A binder to this site on the ribosomal processing cysteine protease Prp from Peptoniphilus faces a mixed surface. Acidic and basic side chains lie close together on a helix, while the neighboring strand intersperses nonpolar groups with lysines. A nanobody must cover the nonpolar parts and still find partners for the polar groups it shields from water.

Target sequence: MISIEIYKKDNLFFGFKSQGHADYSNGEYDIVCAGVSTLTQTLYFYLQDKGITDVEESQKQGYLYYKVKKNIEKPEVQAAFEFMLTGLELLKNNYSKYIKLKIMEVQND

Starting nanobody: QVQLVESGGGLVQVGGSLRLSCVVSGSDFSNSNVGWYRQAPGKRREMVADIDNDGDTFYAGSVKGRFTISRDNAKKTSYLQMNNVKPEDTGVYYCRLVANGVYWGQGTQVTVSS

Numbering runs sequentially along each chain and follows no antibody convention. All structures here, and every gain, loss or unchanged result, are estimates from computation, not measurements.

At the start, the nanobody's CDR1 and CDR3 meet the target's helix around E89 and N93, CDR2 reaches from the helix's K92 to the strand around I103, and the framework touches the target's N11. Each design mutates the working design, the best so far, and is compared with it.

## Design 1: N33S

With N33S in CDR1, the modelled interface deteriorates sharply. N33 hydrogen bonds to the target's E89. The shorter serine might not reach it in this setting, but the variant has no reliable placement from which to judge. The starting sequence remains the working design.

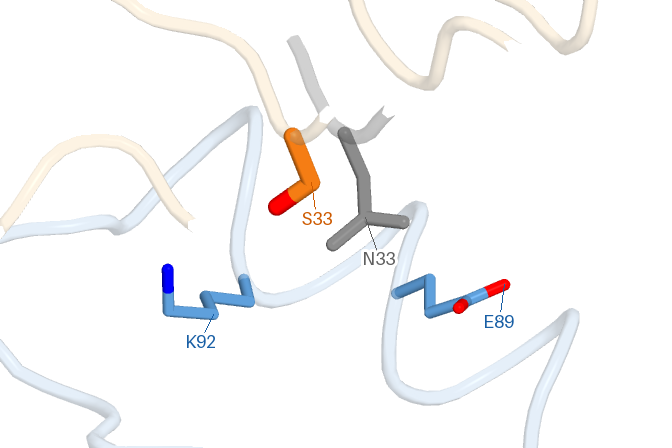
N33S near the target's E89 and K92, with the old side chain gray, the new one orange and target residues blue. Each close-up shows one of several predicted models, with close polar atoms joined by dashes; only those that persist from model to model count as bonds in the text.

## Design 2: D50W and F58W

Together, the CDR2 mutations D50W and F58W improve the modelled interface. D50 holds a negative charge near the target's E89, whereas W50 hydrogen bonds to that glutamate and lies against L101 and I103. W58 keeps the phenylalanine's contacts with the target's K8, I103 and M104 but loses E105. The nanobody's N33 now rests against E89, and its M47 leaves I103.

Tryptophan offers both a hydrogen bond donor and a broad nonpolar face, which plausibly suits the boundary between helix and strand. Neither mutation can be credited alone, and both enter the working design.

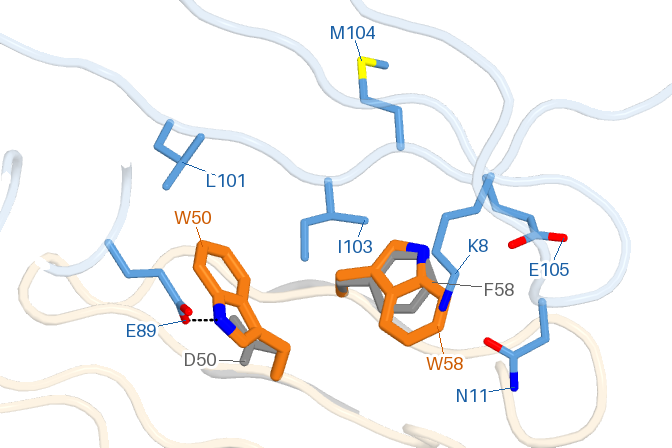
D50W and F58W with the target's K8, E89, L101, I103, M104 and E105.

## Design 3: D54K

D54K in CDR2 brings a large deterioration. D54 forms a salt bridge with the target's K92, so reversing its charge probably turns attraction into repulsion. The variant cannot be placed with confidence, and D54 stays.

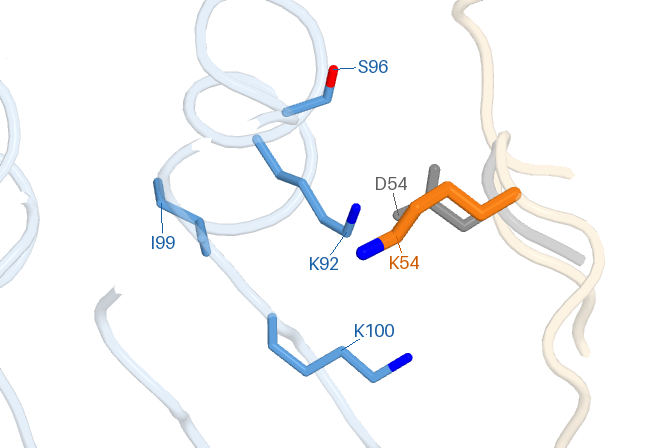
D54K, overlaid on the earlier pose, near the target's K92, S96 and K100.

## Design 4: N31S

The modelled interface deteriorates severely with N31S in CDR1, and no dependable binding position emerges. N31 only grazes the target's N93 in this working design, too little contact to explain the result. Asparagine is retained.

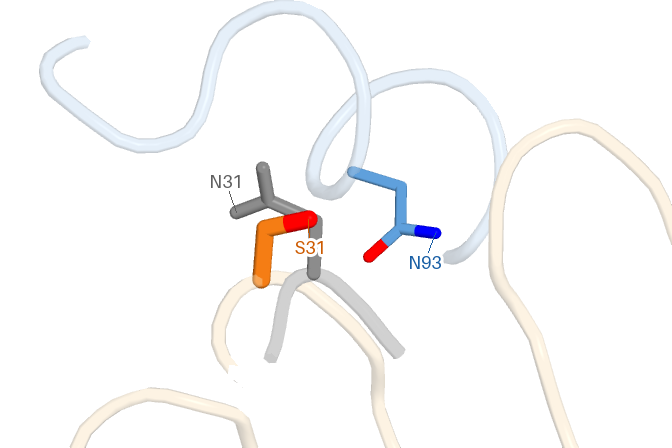
N31S beside the target's N93.

## Design 5: N53E

N53E in CDR2 causes a steep deterioration. N53 hydrogen bonds to the target's K92, and glutamate might seem a natural partner for lysine, yet the complex becomes uncertain. The longer side chain may fit poorly or crowd the nanobody's acidic D52 and D54. The mutation is dropped.

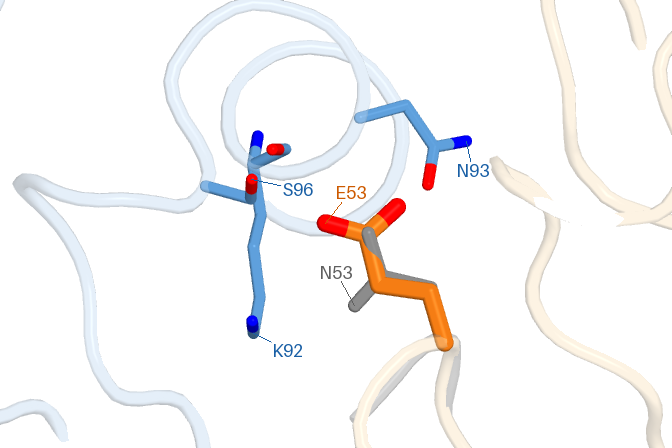
N53E, superimposed on the earlier pose, with the target's K92, N93 and S96.

## Design 6: V98I

When CDR3 takes V98I, the modelled interface deteriorates. Both residues nestle against the target's E89 and L90 and hydrogen bond through their backbone to N93, and the nanobody's N33 even gains a hydrogen bond to E89. These contacts do not explain the loss, though the extra carbon may strain a snug fit. Valine stays.

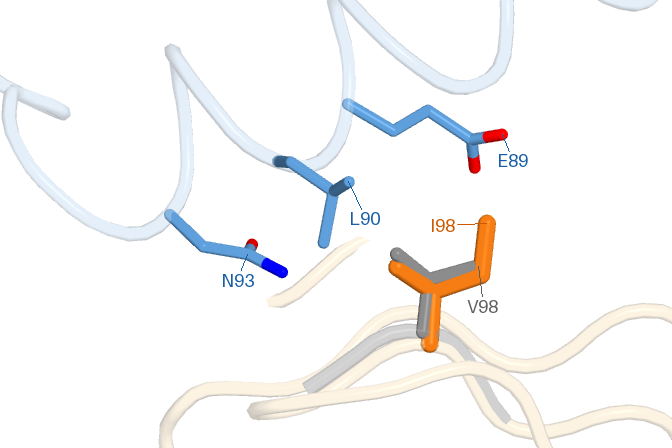
V98I against the target's E89, L90 and N93.

## Design 7: N33D and V102I

Pairing N33D in CDR1 with V102I in CDR3 makes the modelled interface deteriorate greatly. N33 rests against the target's E89, where aspartate would bring like charges together, while V102 scarcely reaches the target's T86. Repulsion is a reasonable suspect, but the variant's placement is unreliable and the effects cannot be separated. Neither mutation is kept.

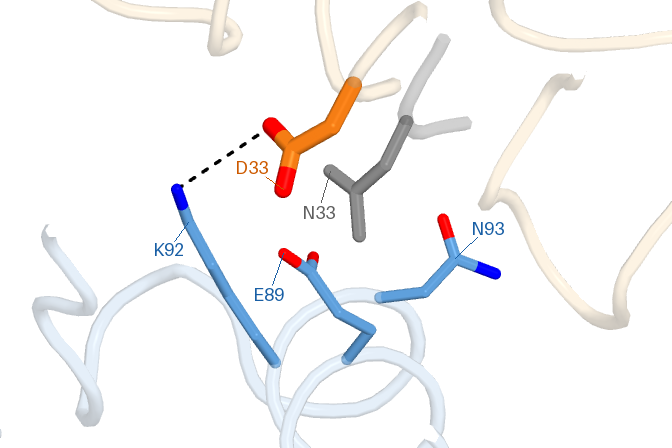
N33D near the target's E89, K92 and N93.

## Design 8: N31D

N31D also produces a large deterioration, leaving the binding geometry unresolved. Aspartate has nearly the shape of asparagine, but adds a charge and lacks the amide's hydrogen bond donor. The faint contact with the target's N93 again offers little explanation, so the amide may help shape CDR1. N31 remains.

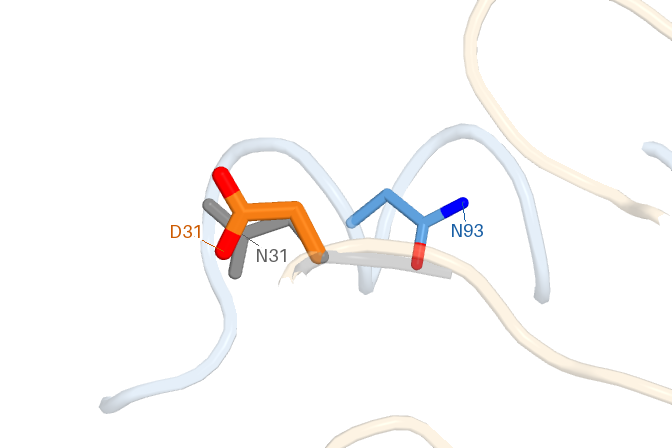
N31D, laid over the earlier pose, beside the target's N93.

## Design 9: V98H

With V98H, the modelled interface deteriorates drastically and no credible arrangement is found. Histidine puts a larger, polar ring where valine fits against the target's E89 and L90. Taken with V98I, this suggests little room for added bulk, and the working design is unchanged.

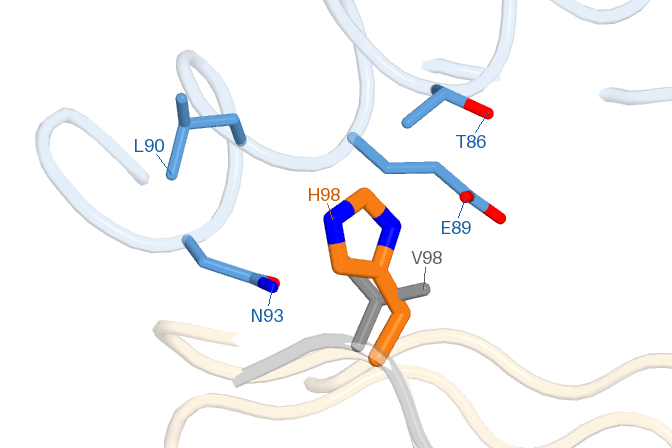
V98H with the target's T86, E89, L90 and N93.

## Design 10: D52S

A major deterioration follows D52S in CDR2. The neutral serine cannot replace the salt bridge from D52 to the target's K92. Losing the carboxylate is a likely cause, although the variant's position is too uncertain to confirm it. D52 is kept.

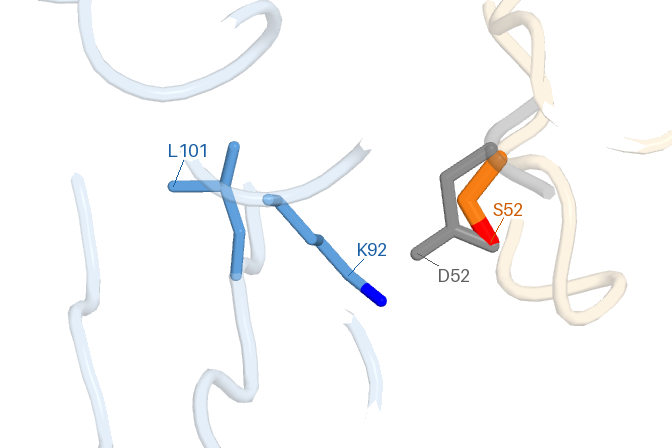
D52S, overlaid on the earlier pose, near the target's K92 and L101.

## Design 11: D54N

The modelled interface deteriorates sharply with D54N, which yields no trustworthy complex. Asparagine preserves the size of D54 but removes the charge that pairs with the target's K92. Since neutralizing and reversing this charge both fare badly, the negative charge itself appears important. Aspartate stays.

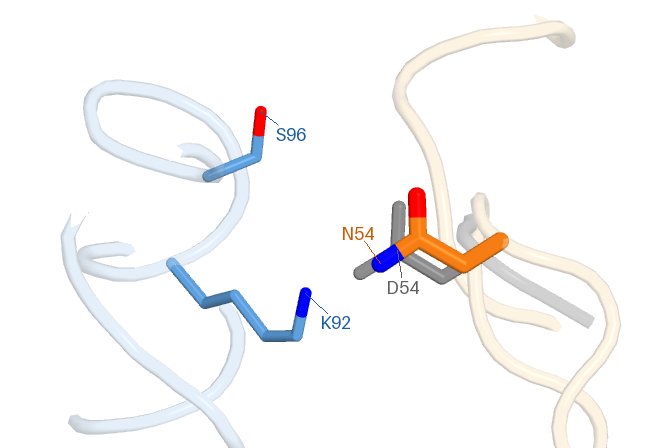
D54N, superimposed on the earlier pose, with the target's K92 and S96.

## Design 12: D56E

D56E in CDR2 improves the modelled interface. D56 forms a salt bridge with the target's K100, while the longer E56 instead lies against K102. The extra reach may give a better fit along the strand, though the contacts alone do not show why this outweighs the lost bridge. E56 joins the working design.

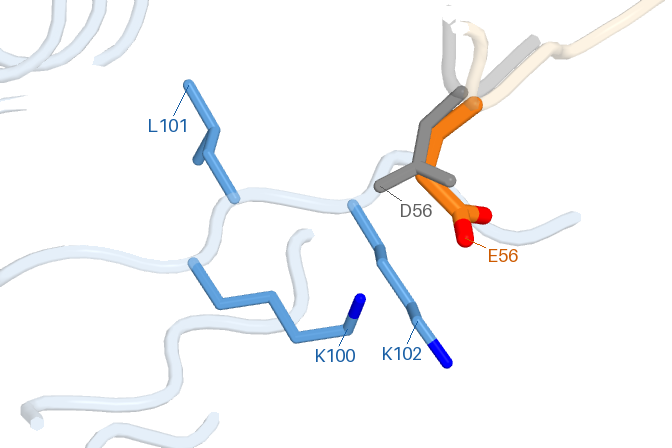
D56E beside the target's K100, L101 and K102.

## Design 13: S32L and N53L

Combining S32L in CDR1 with N53L in CDR2 leads to a severe deterioration, without a dependable fit to the target. S32 only brushes the target's N93, and N53 hydrogen bonds to K92. Leucine adds bulk and has no polar group for either partner. Either mutation could be responsible, and both are discarded.

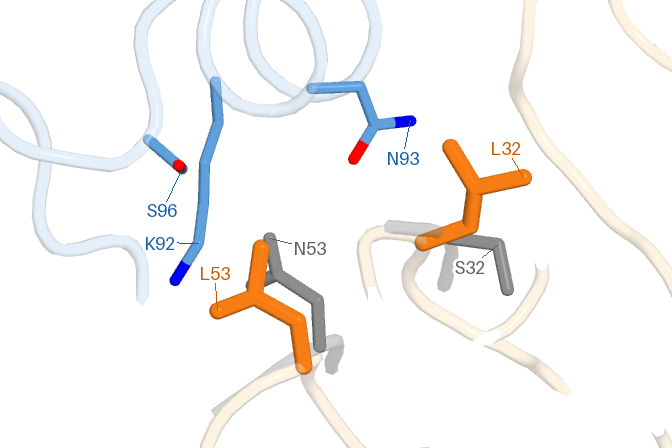
S32L and N53L near the target's K92, N93 and S96.

## Design 14: N33S

Made on the present working design, N33S improves the modelled interface. Where N33 only rests against the target's E89, S33 both touches it and hydrogen bonds to it. The nanobody's N53 gains a hydrogen bond to the target's S96, and D52 trades its salt bridge with K92 for simple contact. N31, which by now touches the target's N93 and hydrogen bonds to its backbone, loses those interactions.

The same mutation fares very badly in design 1, before W50, W58 and E56 are present. Its value thus appears to depend on its surroundings, perhaps because W50 also engages E89. S33 is carried forward.

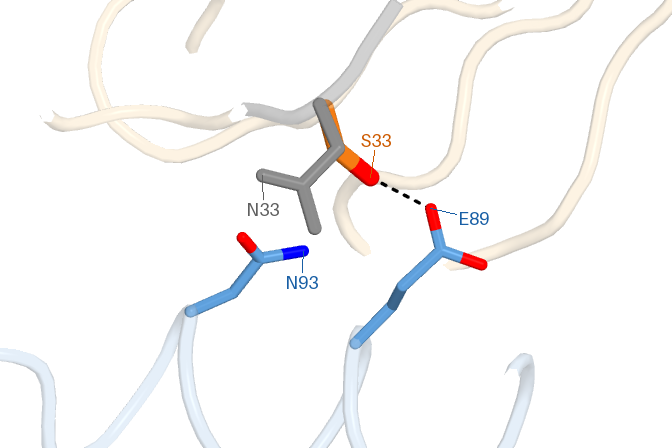
N33S with the target's E89 and N93.

## Design 15: W58R

W58R in CDR2 makes the modelled interface deteriorate steeply, and the nanobody's placement becomes doubtful. W58 covers the target's K8, I103 and M104. Arginine probably covers that surface less well than an aromatic ring, and would bring positive charge near K8. Tryptophan remains.

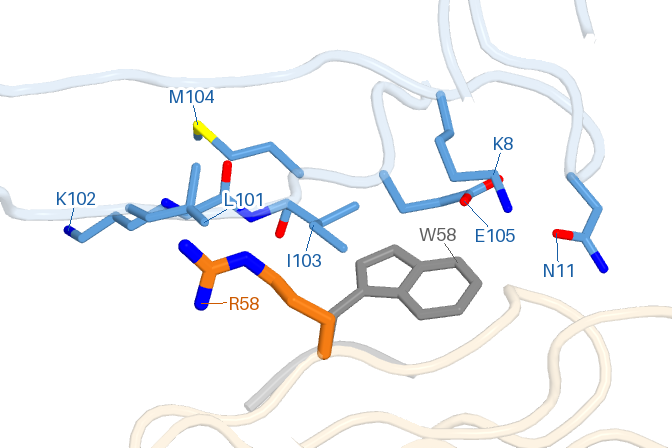
W58R, laid over the earlier pose, near the target's K8, K102, I103, M104 and E105.

## Design 16: S33D

S33D produces a large deterioration. In place of serine's hydrogen bond, D33 sets a negative charge beside the target's E89 and forms a salt bridge with K92. CDR2 changes partners: D54 leaves K92, D52 loses touch with it, and both pair with the target's K100. E56 forms a bridge with K102, and N53 loses its bond to S96. The new salt bridges apparently cannot offset the repulsion and rearrangement, so S33 stays.

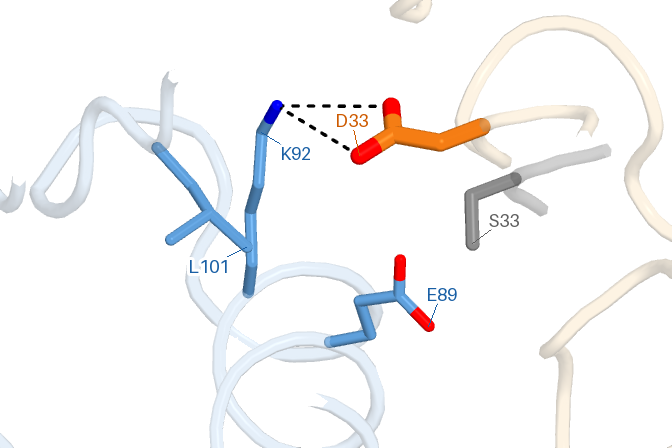
S33D with the target's E89, K92 and L101.

## Design 17: Y59R and V98I

With Y59R in CDR2 and V98I in CDR3, the modelled interface deteriorates. Tyrosine and arginine alike make only glancing contact with the target's E105, and I98 repeats valine's contacts with E89, L90 and N93. The result agrees with design 6, but the contacts do not explain it and the effect of Y59R is unknown. Neither is adopted.

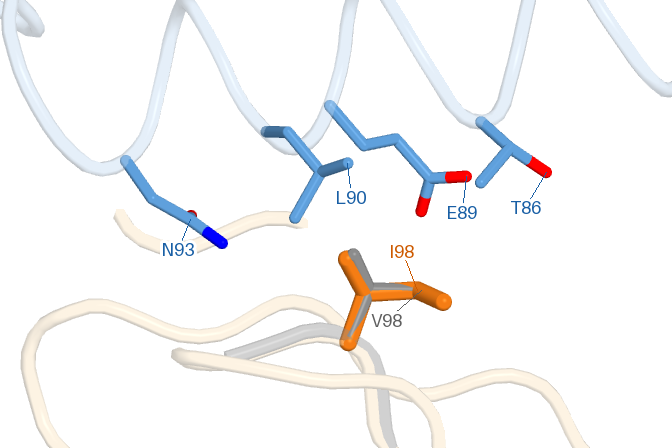
V98I near the target's T86, E89, L90 and N93.

## Design 18: S33T

S33T leaves the modelled interface essentially unchanged. Threonine still touches the target's E89 but hydrogen bonds to N93 instead. The nanobody's A99 loses its backbone bond to N93, and D52 loses contact with K92. The changes seem to balance, and the working design keeps serine.

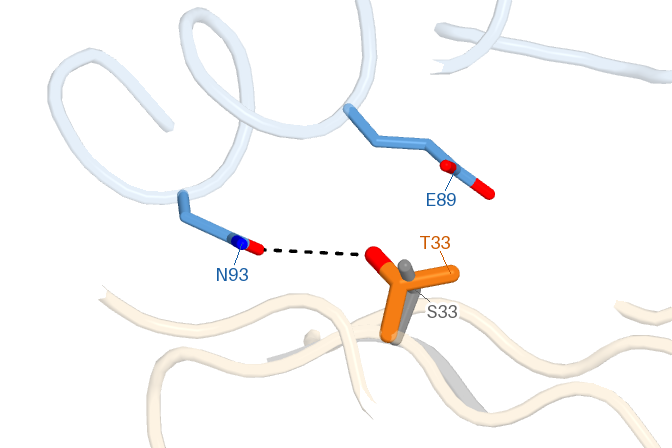
S33T beside the target's E89 and N93.

## What the target asks of a binder

Design 14 is the best overall, carrying N33S, D50W, F58W and D56E. Its modelled interface is greatly improved over the start and is predicted with confidence.

Final nanobody: QVQLVESGGGLVQVGGSLRLSCVVSGSDFSNSSVGWYRQAPGKRREMVAWIDNDGETWYAGSVKGRFTISRDNAKKTSYLQMNNVKPEDTGVYYCRLVANGVYWGQGTQVTVSS

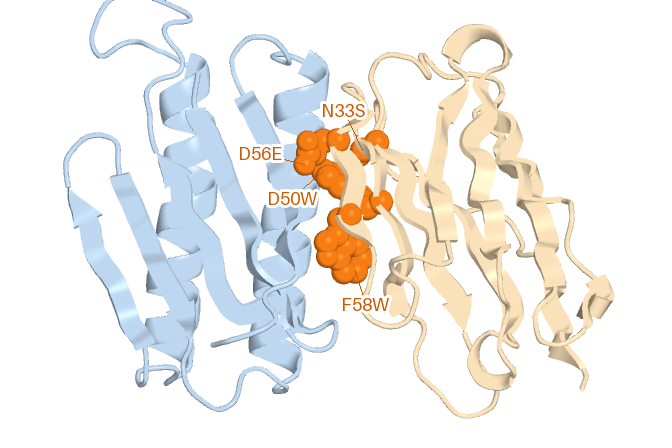
The final complex, with the target pale blue, the nanobody pale orange and side chains that differ from the start as orange spheres.

Around the target's E89, the predictions favor hydrogen bond donors and positive charge: the nanobody's W50, a small hydroxyl side chain at 33 once W50, W58 and E56 are present, and R96, which pairs with E89 and hydrogen bonds to T86. Compact V98 fits against the target's E89 and L90, and its backbone and that of A99 hold N93.

Facing the target's K92, they favor aspartates at nanobody positions 52 and 54, with asparagine at 53 reaching the target's S96. Along the strand, they favor the tryptophan pair at 50 and 58 over the target's L101, I103 and M104, and glutamate at 56 beside K102. The framework's E46 and M47 hydrogen bond to the target's N11, although they, like R96 and A99, are never varied.

The predictions disfavor an acid at nanobody position 33, glutamate at 53, loss of negative charge at 52 or 54, extra bulk at 98 and arginine at 58. They also favor keeping N31, despite its sparse contacts.